# A minibinder against a cupin domain, substitution by substitution

The binder covered a surface made mostly of proline-rich loops, bordered by strands, on a cupin type-2 domain-containing protein from leotiomyceta. That surface offered nonpolar side chains for packing and backbone groups for hydrogen bonding. All structures and outcomes here were computed rather than measured, so every effect on binding is a prediction.

Target sequence: MTASRSDVQPLPDPQRHITDNDEHGKSFFSKAVSTALPVMNKLGTAHQRLGYLVPPRLAALTSQEDLKVYVASLKDLPSLVPAGGNAAVWYIDMPPGTDSPMHRTVSLDIVIQIEGEVELKLESGEKRIMRPGDLTIQRSTLHAWRNTSSEKWSRMIGIMAECQPVEAGGQVLGPDFPRH

Starting binder, 94 residues: MTEEERAREAVERLRALLAENPDDEEFEFDLDDPEEKADYEALKKVLYYLVEIGARSAKIDSLLFDFLAESKKGADREVLEFALSYLEEYFRRR

In silico complex, binder last:
């Protein structure tokens, strides 16, 4: 492996803009959080940032409960698949030349490649290359990500919503992290 | 022994490790040392039991991903204490 972290800077923090309505129904930019979206956790060597928590269907925004829950969660970060029917918007940055482990989460994931190129590998051994702008719908399958560049960080955004476990072959397909 | 009983023993072992080493901020196990290998196996049991019971935490996610990547044979004290406390609370409620 020729990846070198000494010469390669992580991608800059993205900016997060949250809008709201004031007591008179006029729109403004919320100041509930600063606009810089910092790294909040690491998954192996990957950097993880929580972009938002999306409440269950028919969100009620008047109470601002969604915003309050999100602000609170920045101090107590949820798992990749949050509980309670919420969906999480994650930024995942991978260093050059790195892999995720093969894994399954019990979630329906919408993944958009933003910067750099990653390879998606499935349990079948099938592989696809995801380039900026490409979309993956991850339907609770065993998979692994690999940053294909030895020189550049990659970025993806994943919207991950808890789902009912898939049933196949007489089995319930729960969380799975194959052992080595 | 049941899986729950094995997890309880693993928690006890790792609590003893933390108590014996109060100033250590991280633990990395040498698998060639039988005692440290047993500590590693206890950590492994704790992690997989947390997955089995459906635990959801960013700290547990990090520990699991480090373990699966084989890049770390141990854990930071803070994360380990969080994981053990999670299981202790789970056991108390049963």
């Amino acid at each position: 492996m020729t990846a070198s972290r000494s010469d390669v800077q992580p991608l800059p923090d993205p900016q997060r803009h949250i809008t709201d309505n004031d007591e008179h129904g006029k729109s403004f930019f919320s100041k509930a959080v600063s606009t810089a979206l910092p790294v909040m956790n690491k998954l192996g060597t990957a950097h993880q940032r929580l972009g938002y928590l999306v409440p269950p269907r028919l969100a009620a925004l008047t109470s601002q409960e969604d915003l309050k829950v999100y602000v609170a969660s920045l101090k107590d970060l949820p798992s990749l698949v949050p509980a309670g029917g919420n969906a999480a918007v994650w930024y995942i940055d991978m260093p050059p030349g790195t892999d995720s482990p093969m894994h399954r989460t019990v979630s329906l994931d919408i993944v958009i490649q933003i910067e750099g190129e990653v390879e998606l590998k499935l349990e079948s051994g099938e592989k696809r290359i995801m380039r900026p702008g490409d979309l993956t719908i991850q339907r609770s399958t065993l998979h692994a990500w690999r940053n294909t560049s030895s020189e550049k960080w990659s970025r993806m955004i994943g919207i991950m919503a808890e789902c009912q476990p898939v049933e196949a072959g007489g089995q319930v397909l729960g969380p799975d992290f194959p052992r080595h | 022994m049941t899986e729950e009983e094995r997890a309880r023993e693993a928690v006890e072992r790792l609590r003893a490790l933390l108590a014996e080493n109060p100033d250590d901020e991280e633990f990395e196990f040498d698998l060639d040392d039988p005692e440290e290998k047993a500590d590693y196996e206890a950590l492994k049991k704790v992690l997989y039991y947390l997955v089995e019971i459906g635990a959801r935490s960013a700290k547990i996610d990090s520990l699991l991903f480090d373990f699966l990547a084989e890049s770390k044979k141990g854990a930071d004290r803070e994360v380990l204490e969080f994981a053990l406390s999670y299981l202790e609370e789970y056991f108390r409620r049963r």

The binder's third helix made most of the starting interface. Its Phe65 sat among target Leu43, Leu80, Pro101, His103 and Phe177, flanked by binder Leu64 and Leu68, while Ala58, Asp61 and Ser62 supplied hydrogen bonds from earlier in the helix. Each trial was made from, and compared with, the best design so far, called the reference.

## Trial 1: Arg56Asp/Asp61Ile

The binder was changed by Arg56Asp/Asp61Ile, and a large impairment of predicted binding followed. Both original residues had rested against target Ser79, and Asp61 had hydrogen-bonded to that serine and the backbone of target Leu80. Isoleucine cannot make side-chain hydrogen bonds, which may have mattered, but the variant could not be placed reliably and neither substitution was tested alone. The starting design remained the reference.

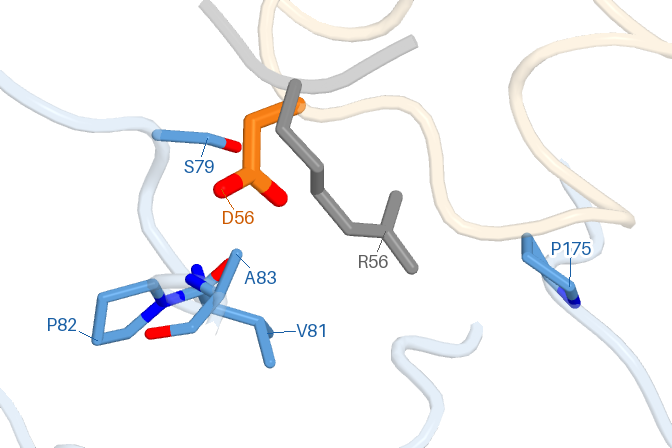
Arg56Asp laid onto the reference pose near target Ser79, Val81 and Ala83, with the old side chain gray, the new one orange and target residues blue. In every panel, a dashed line is a polar contact in that particular model; a bond that most other predictions lack is treated as absent in the text.

## Trial 2: Asp61Leu/Phe65Leu

Asp61Leu/Phe65Leu was predicted to be strongly affinity-reducing and was discarded. The pair removed both the carboxylate that bonded to target Ser79 and Leu80 and the aromatic ring at the center of the interface. No dependable pose emerged. Leucine may have been too small to replace the ring, though the lost hydrogen bonds could equally have been responsible.

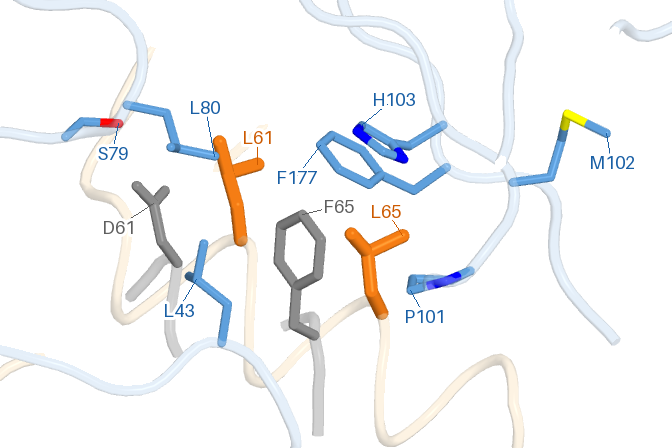
Asp61Leu/Phe65Leu laid onto the reference pose among target Leu43, Ser79, Leu80, Pro101 and Phe177.

## Trial 3: Ala58Ile

Following Ala58Ile, the binder was expected to bind about as strongly as before. Alanine had touched target Leu77 and hydrogen-bonded through its backbone to target Asn41. Isoleucine kept the packing but lost the bond, so the site appeared to accommodate extra bulk without rewarding it. The reference was unchanged.

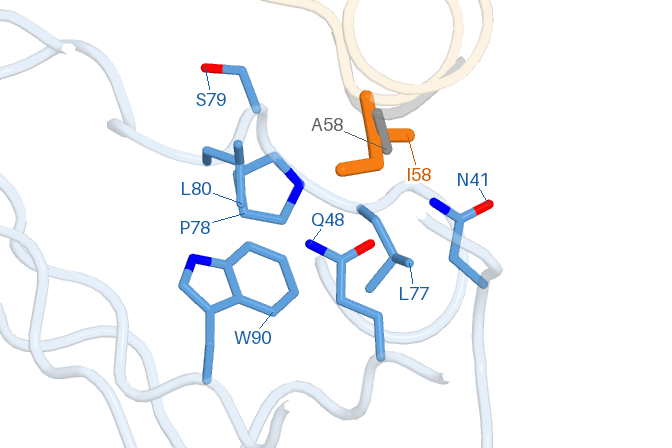
Ala58Ile beside target Asn41, Leu77, Ser79 and Trp90.

## Trial 4: Arg56Met/Ala58Leu

Arg56Met/Ala58Leu seemed to hurt predicted binding badly and was set aside. The original residues had lain against target Ser79 and Leu77, respectively, but the new contacts were too uncertain to interpret. Methionine removed a positive charge, and leucine branches farther from the backbone than the tolerated isoleucine. Either difference could have contributed.

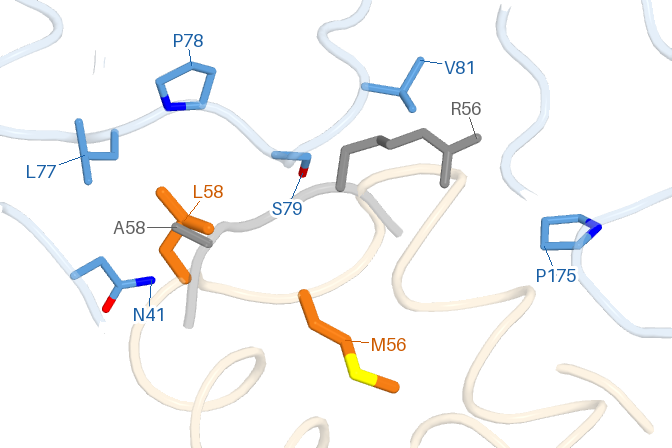
Arg56Met/Ala58Leu near target Asn41, Leu77, Ser79 and Val81.

## Trial 5: Asp66Pro/Phe67Tyr

After Asp66Pro/Phe67Tyr, the modeled interface was plausibly far less stable, and the pair was dropped. Binder Asp66 had only grazed target Gly44, and Phe67 had made no lasting contact, yet the variant found no convincing placement. Proline lacks the amide hydrogen needed within a helix, so distortion next to binder Phe65 was a reasonable suspect, although the tyrosine could not be cleared.

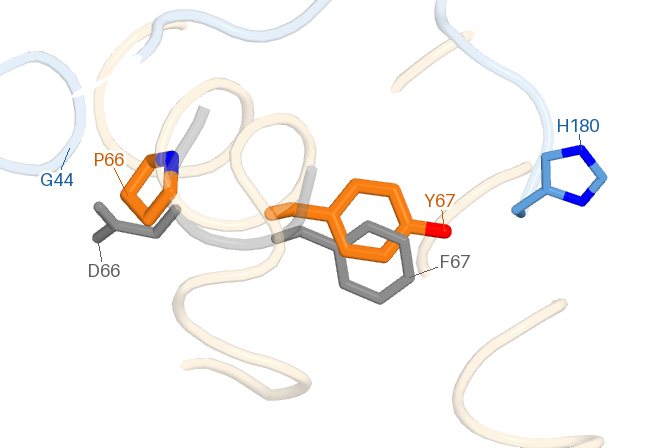
Asp66Pro/Phe67Tyr with target Gly44 and His180.

## Trial 6: Ser57Thr/Ala58Ser

Changing the binder by Ser57Thr/Ala58Ser impaired predicted binding, so the reference stood. Ser57, in the loop before the third helix, had brushed target Ser79, while Ala58 had met target Leu77. A hydroxyl beside that leucine may have been unfavorable, or threonine may have constrained the loop. The pose was too uncertain to distinguish these ideas.

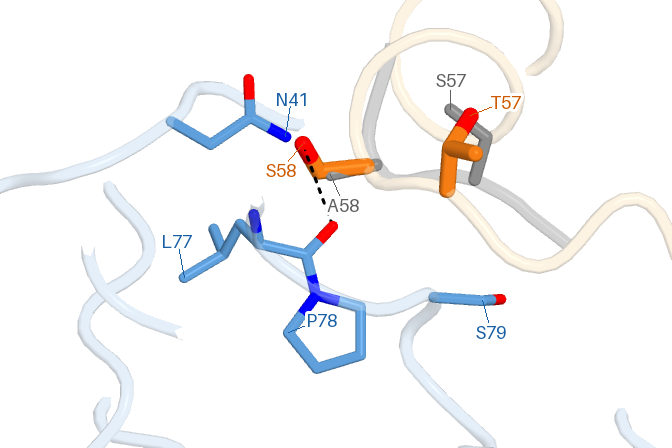
Ser57Thr/Ala58Ser near target Asn41, Leu77, Pro78 and Ser79.

## Trial 7: Ser57Leu/Phe65Thr

Ser57Leu/Phe65Thr was computed to reduce affinity sharply and was not kept. Again no reliable complex emerged. Small, polar threonine would hardly fill the space that Phe65 had occupied between target Leu43, Pro101 and Phe177. That seemed a likelier cause than disturbing the faint contact between binder Ser57 and target Ser79, but the effects were not separated.

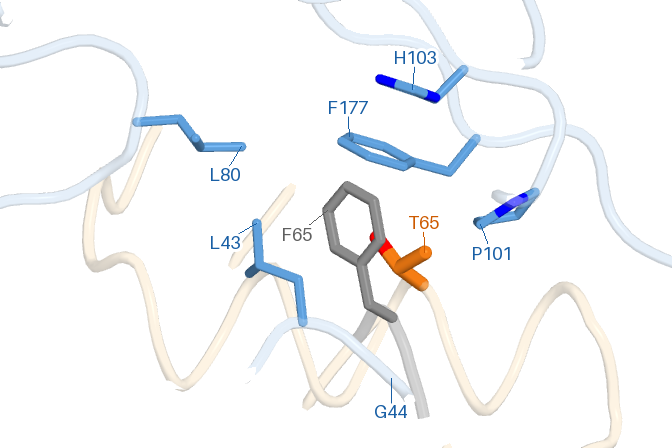
Phe65Thr laid onto the reference pose among target Leu43, Leu80, Pro101, His103 and Phe177.

## Trial 8: Asp66Gly

Following Asp66Gly, the binder was predicted to bind more strongly, and it became the reference. Glycine skimmed target Gly44 just as aspartate had, and binder Ser62 lost its hydrogen bond to target Asn41, so the contacts did not explain the gain. Removing a carboxylate from beside the target loop may have lowered the cost of shedding water there.

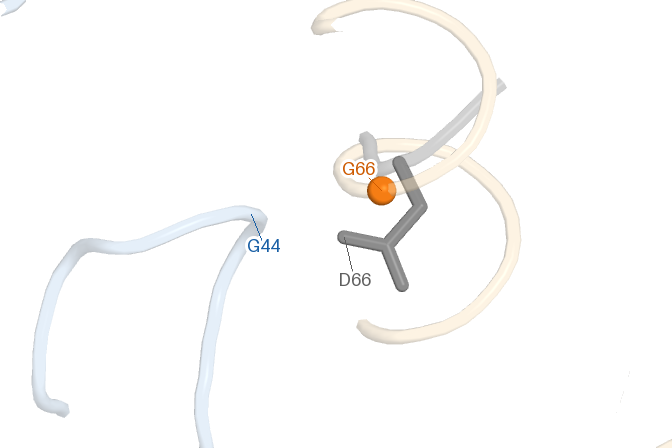
Asp66Gly beside target Gly44.

## Trial 9: Phe65Trp

Phe65Trp looked neutral for predicted binding, and phenylalanine was retained. Tryptophan kept the contacts with target Leu43, Pro101, His103 and Phe177 but gave up Leu80. Meanwhile binder Tyr48 gained a hydrogen bond to the backbone of target Pro178, and binder Leu68 packed against that proline. The site apparently accepted a larger aromatic ring by trading contacts.

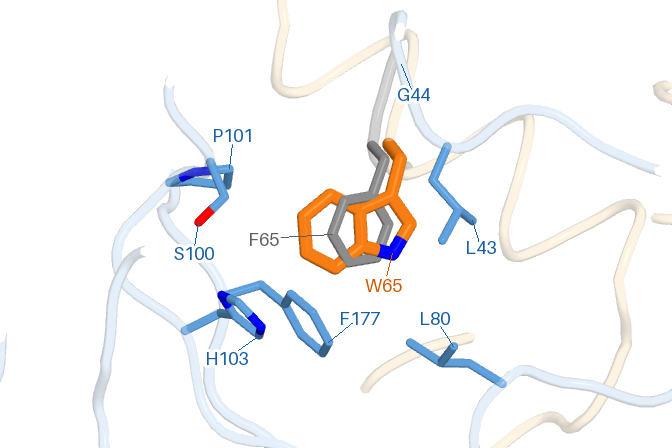
Phe65Trp among target Leu43, Leu80, Pro101, His103 and Phe177.

## Trial 10: Ala58Ile/Phe67Gly

With Ala58Ile/Phe67Gly, the modeled interface was plausibly far more stable, and both substitutions joined Gly66 in the reference. Binder residue 58 exchanged target Asn41 and Leu77 for packing against Ser79 and Trp90. Residue 67 had no persistent target contact before or after.

Elsewhere, binder Arg56 reached target Ala83, and binder Ser62 regained its bond to target Asn41 and added a backbone-to-backbone bond with Gly44. Binder Asp61 let go of target Ser79. These shifts suggested that the helix had settled differently, though this trial alone could not assign the credit.

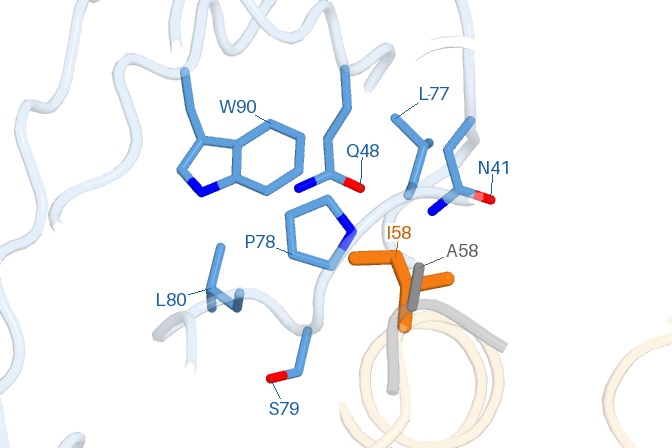
Ala58Ile among target Asn41, Leu77, Ser79 and Trp90.

## Trial 11: Leu64Ile

The change Leu64Ile brought a predicted loss of binding and was rejected. Both isomers lay against target Phe177, but binder Arg56 lost its hydrogen bond to the target Val81 backbone, its packing against Ala83 and its salt bridge with Glu162. New contacts from binder Ile58 to target Asn41 and Leu77, and from binder Ser71 to target Thr98, did not compensate. Branching nearer the backbone may have nudged the helix into a poorer fit.

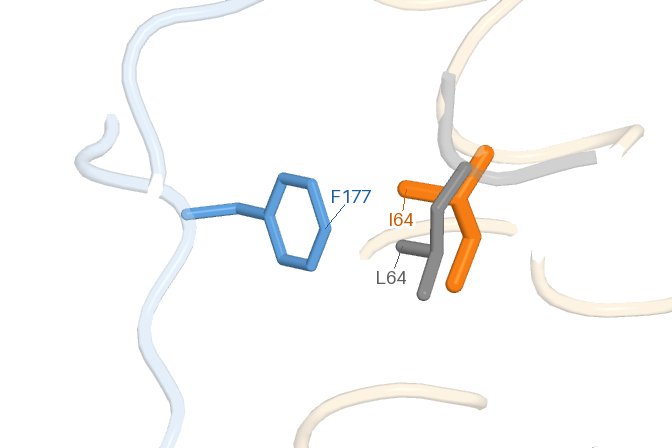
Leu64Ile beside target Phe177.

## Trial 12: Ile58Ala

Ile58Ala was computed to be affinity-neutral, so Ile58 stayed. Alanine left target Ser79 and Trp90 and recovered its earlier contacts with Asn41 and Leu77. Binder Arg56 again lost target Val81, Ala83 and Glu162, suggesting that those losses alone did not explain the preceding result.

This variant differed from the trial 8 design only by Phe67Gly, which therefore appeared to carry the large gain of trial 10. Removing that ring presumably acted indirectly, through the binder's own shape.

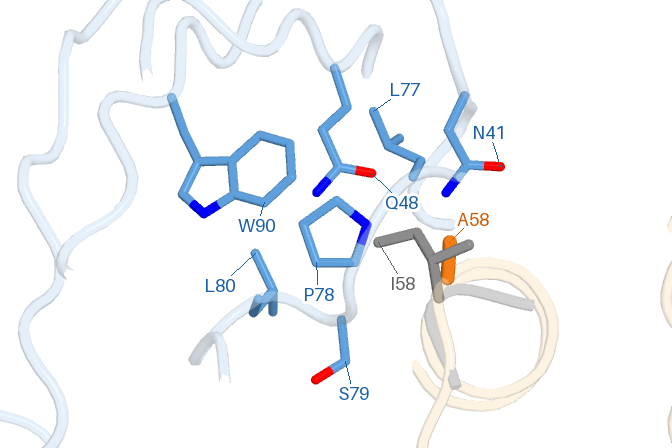
Ile58Ala near target Asn41, Leu77, Ser79 and Trp90.

## Trial 13: Ala69Ile

Following Ala69Ile, the binder was expected to bind far more weakly, and alanine was kept. It had sat just beyond the third helix, lightly touching target Asp99, Ser100 and Pro101. Isoleucine packed against Pro101, but binder Leu68 lost that same proline, and the backbone of binder Glu70 lost its bond to target Asp99. Farther away, binder Ile58 traded target Trp90 for Leu77. The bulkier side chain probably propped its neighbors away from the target loop.

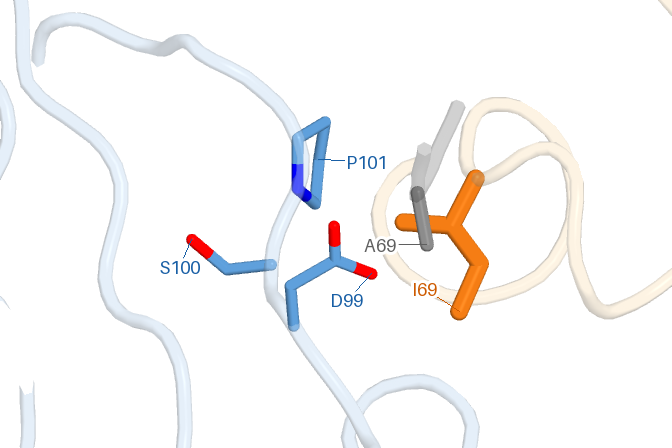
Ala69Ile beside target Asp99, Ser100 and Pro101.

## Trial 14: Lys37Arg/Glu89Asp

Lys37Arg/Glu89Asp seemed to leave predicted binding unchanged and was not carried forward. These positions, in the binder's second and fourth helices, kept their charges and had no regular contact with the target. Binder Ile58 gained target Leu77, while binder Glu70 approached the similarly charged target Asp99, effects that may have been small or offsetting.

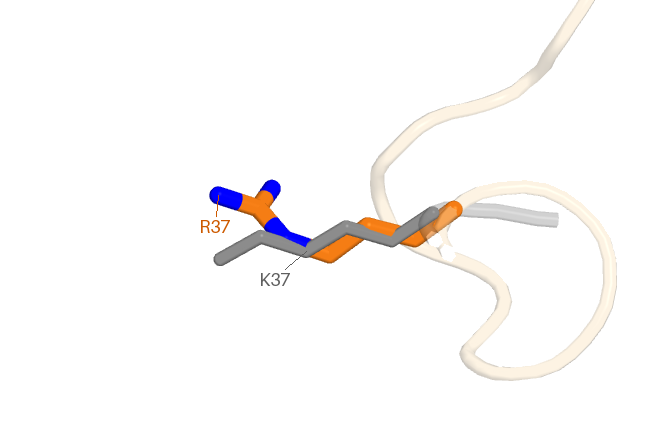
Lys37Arg, with no target residue close enough to be drawn.

## Trial 15: Lys45Glu/Val79Asn

After Lys45Glu/Val79Asn, the computed interface was plausibly more stable, and this variant became the reference. Neither binder position, in the second and fourth helices respectively, engaged the target consistently before or after. Binder Ile58 picked up target Leu77, and binder Asp76 lost a salt bridge with target Lys42. These contacts gave no clear explanation, and neither substitution could be credited alone.

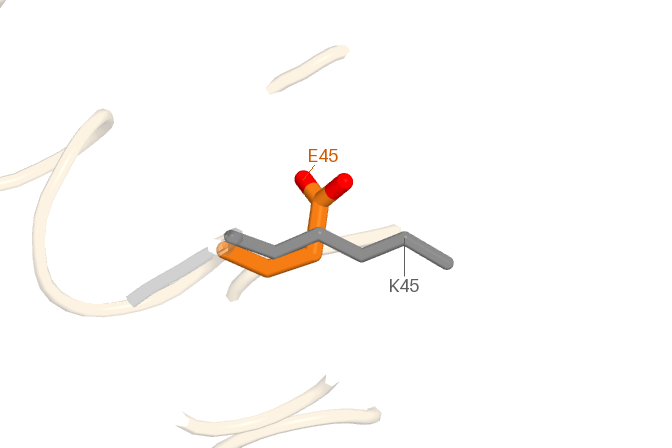
Lys45Glu, with no target residue near enough to appear.

## Trial 16: Ile58Thr

The binder was altered by Ile58Thr, and predicted binding suffered, so isoleucine remained. Packing against target Leu77 and Ser79 gave way to hydrogen bonds with the backbone of target Leu77 and Pro78. Binder Arg56 also lost its contacts with target Pro82, Ala83 and Glu162. Since alanine and isoleucine had performed alike, polarity seemed a likelier problem than size: the new bonds may not have repaid the cost of taking a hydroxyl out of water.

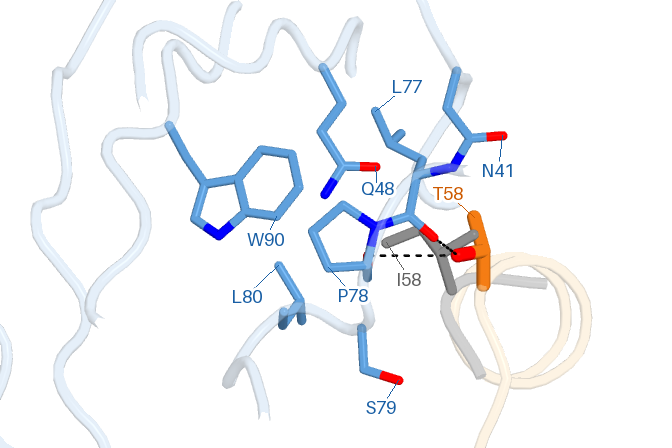
Ile58Thr near target Leu77, Pro78 and Ser79.

## Trial 17: Asp76Asn

Asp76Asn was predicted to be affinity-neutral, leaving the reference in place. The aspartate, on the binder's second strand, had by then only a glancing contact with target Lys42, and asparagine held none consistently. The charge apparently contributed little in this setting.

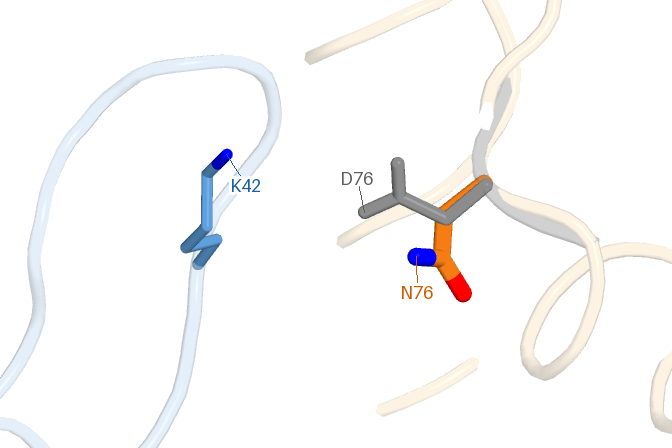
Asp76Asn near target Lys42.

## The resulting design and what the predictions favored

The best design was that of trial 15, carrying Lys45Glu/Ala58Ile/Asp66Gly/Phe67Gly/Val79Asn. It ranked far above the start in predicted binding, with a confidently modeled interface.

Its sequence: MTEEERAREAVERLRALLAENPDDEEFEFDLDDPEEKADYEALKEVLYYLVEIGARSIKIDSLLFGGLAESKKGADRENLEFALSYLEEYFRRR

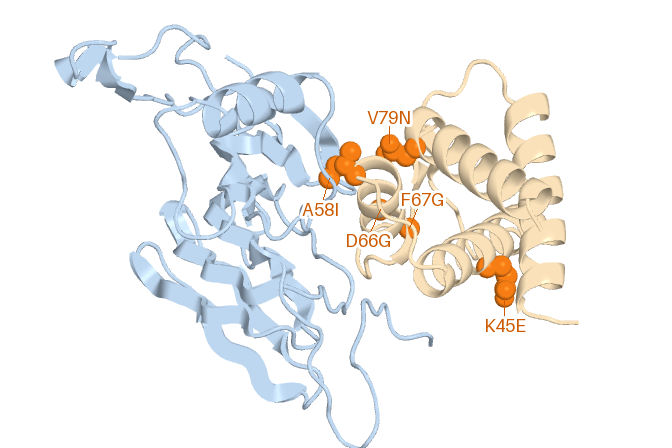
The whole final complex, with the target pale blue, the binder pale orange and side chains that differ from the start as orange spheres.

The predictions favored a helix presenting an aromatic residue at binder position 65, phenylalanine or tryptophan, to target Leu43, Pro101, His103 and Phe177. Binder Tyr48, Val51, Leu64 and Leu68 completed the packing around that target phenylalanine. Polar contacts framed this core: binder Asp61 bonded to the target Leu80 backbone, binder Ser62 to target Asn41, Lys42 and Gly44, and binder Ser71 and the Glu70 backbone to target Asp99. Binder Arg56 paired with target Glu162, although that bridge could be lost without a clear penalty.

Small residues were favored beside the core, with glycine at binder positions 66 and 67 and alanine at 69, while position 58 suited nonpolar alanine or isoleucine. The predictions argued against threonine at 58 and isoleucine at 64 or 69. Less directly, because the evidence came from paired substitutions, they also discouraged proline within the contact helix, a smaller nonaromatic residue at 65, and replacing Arg56 or Asp61.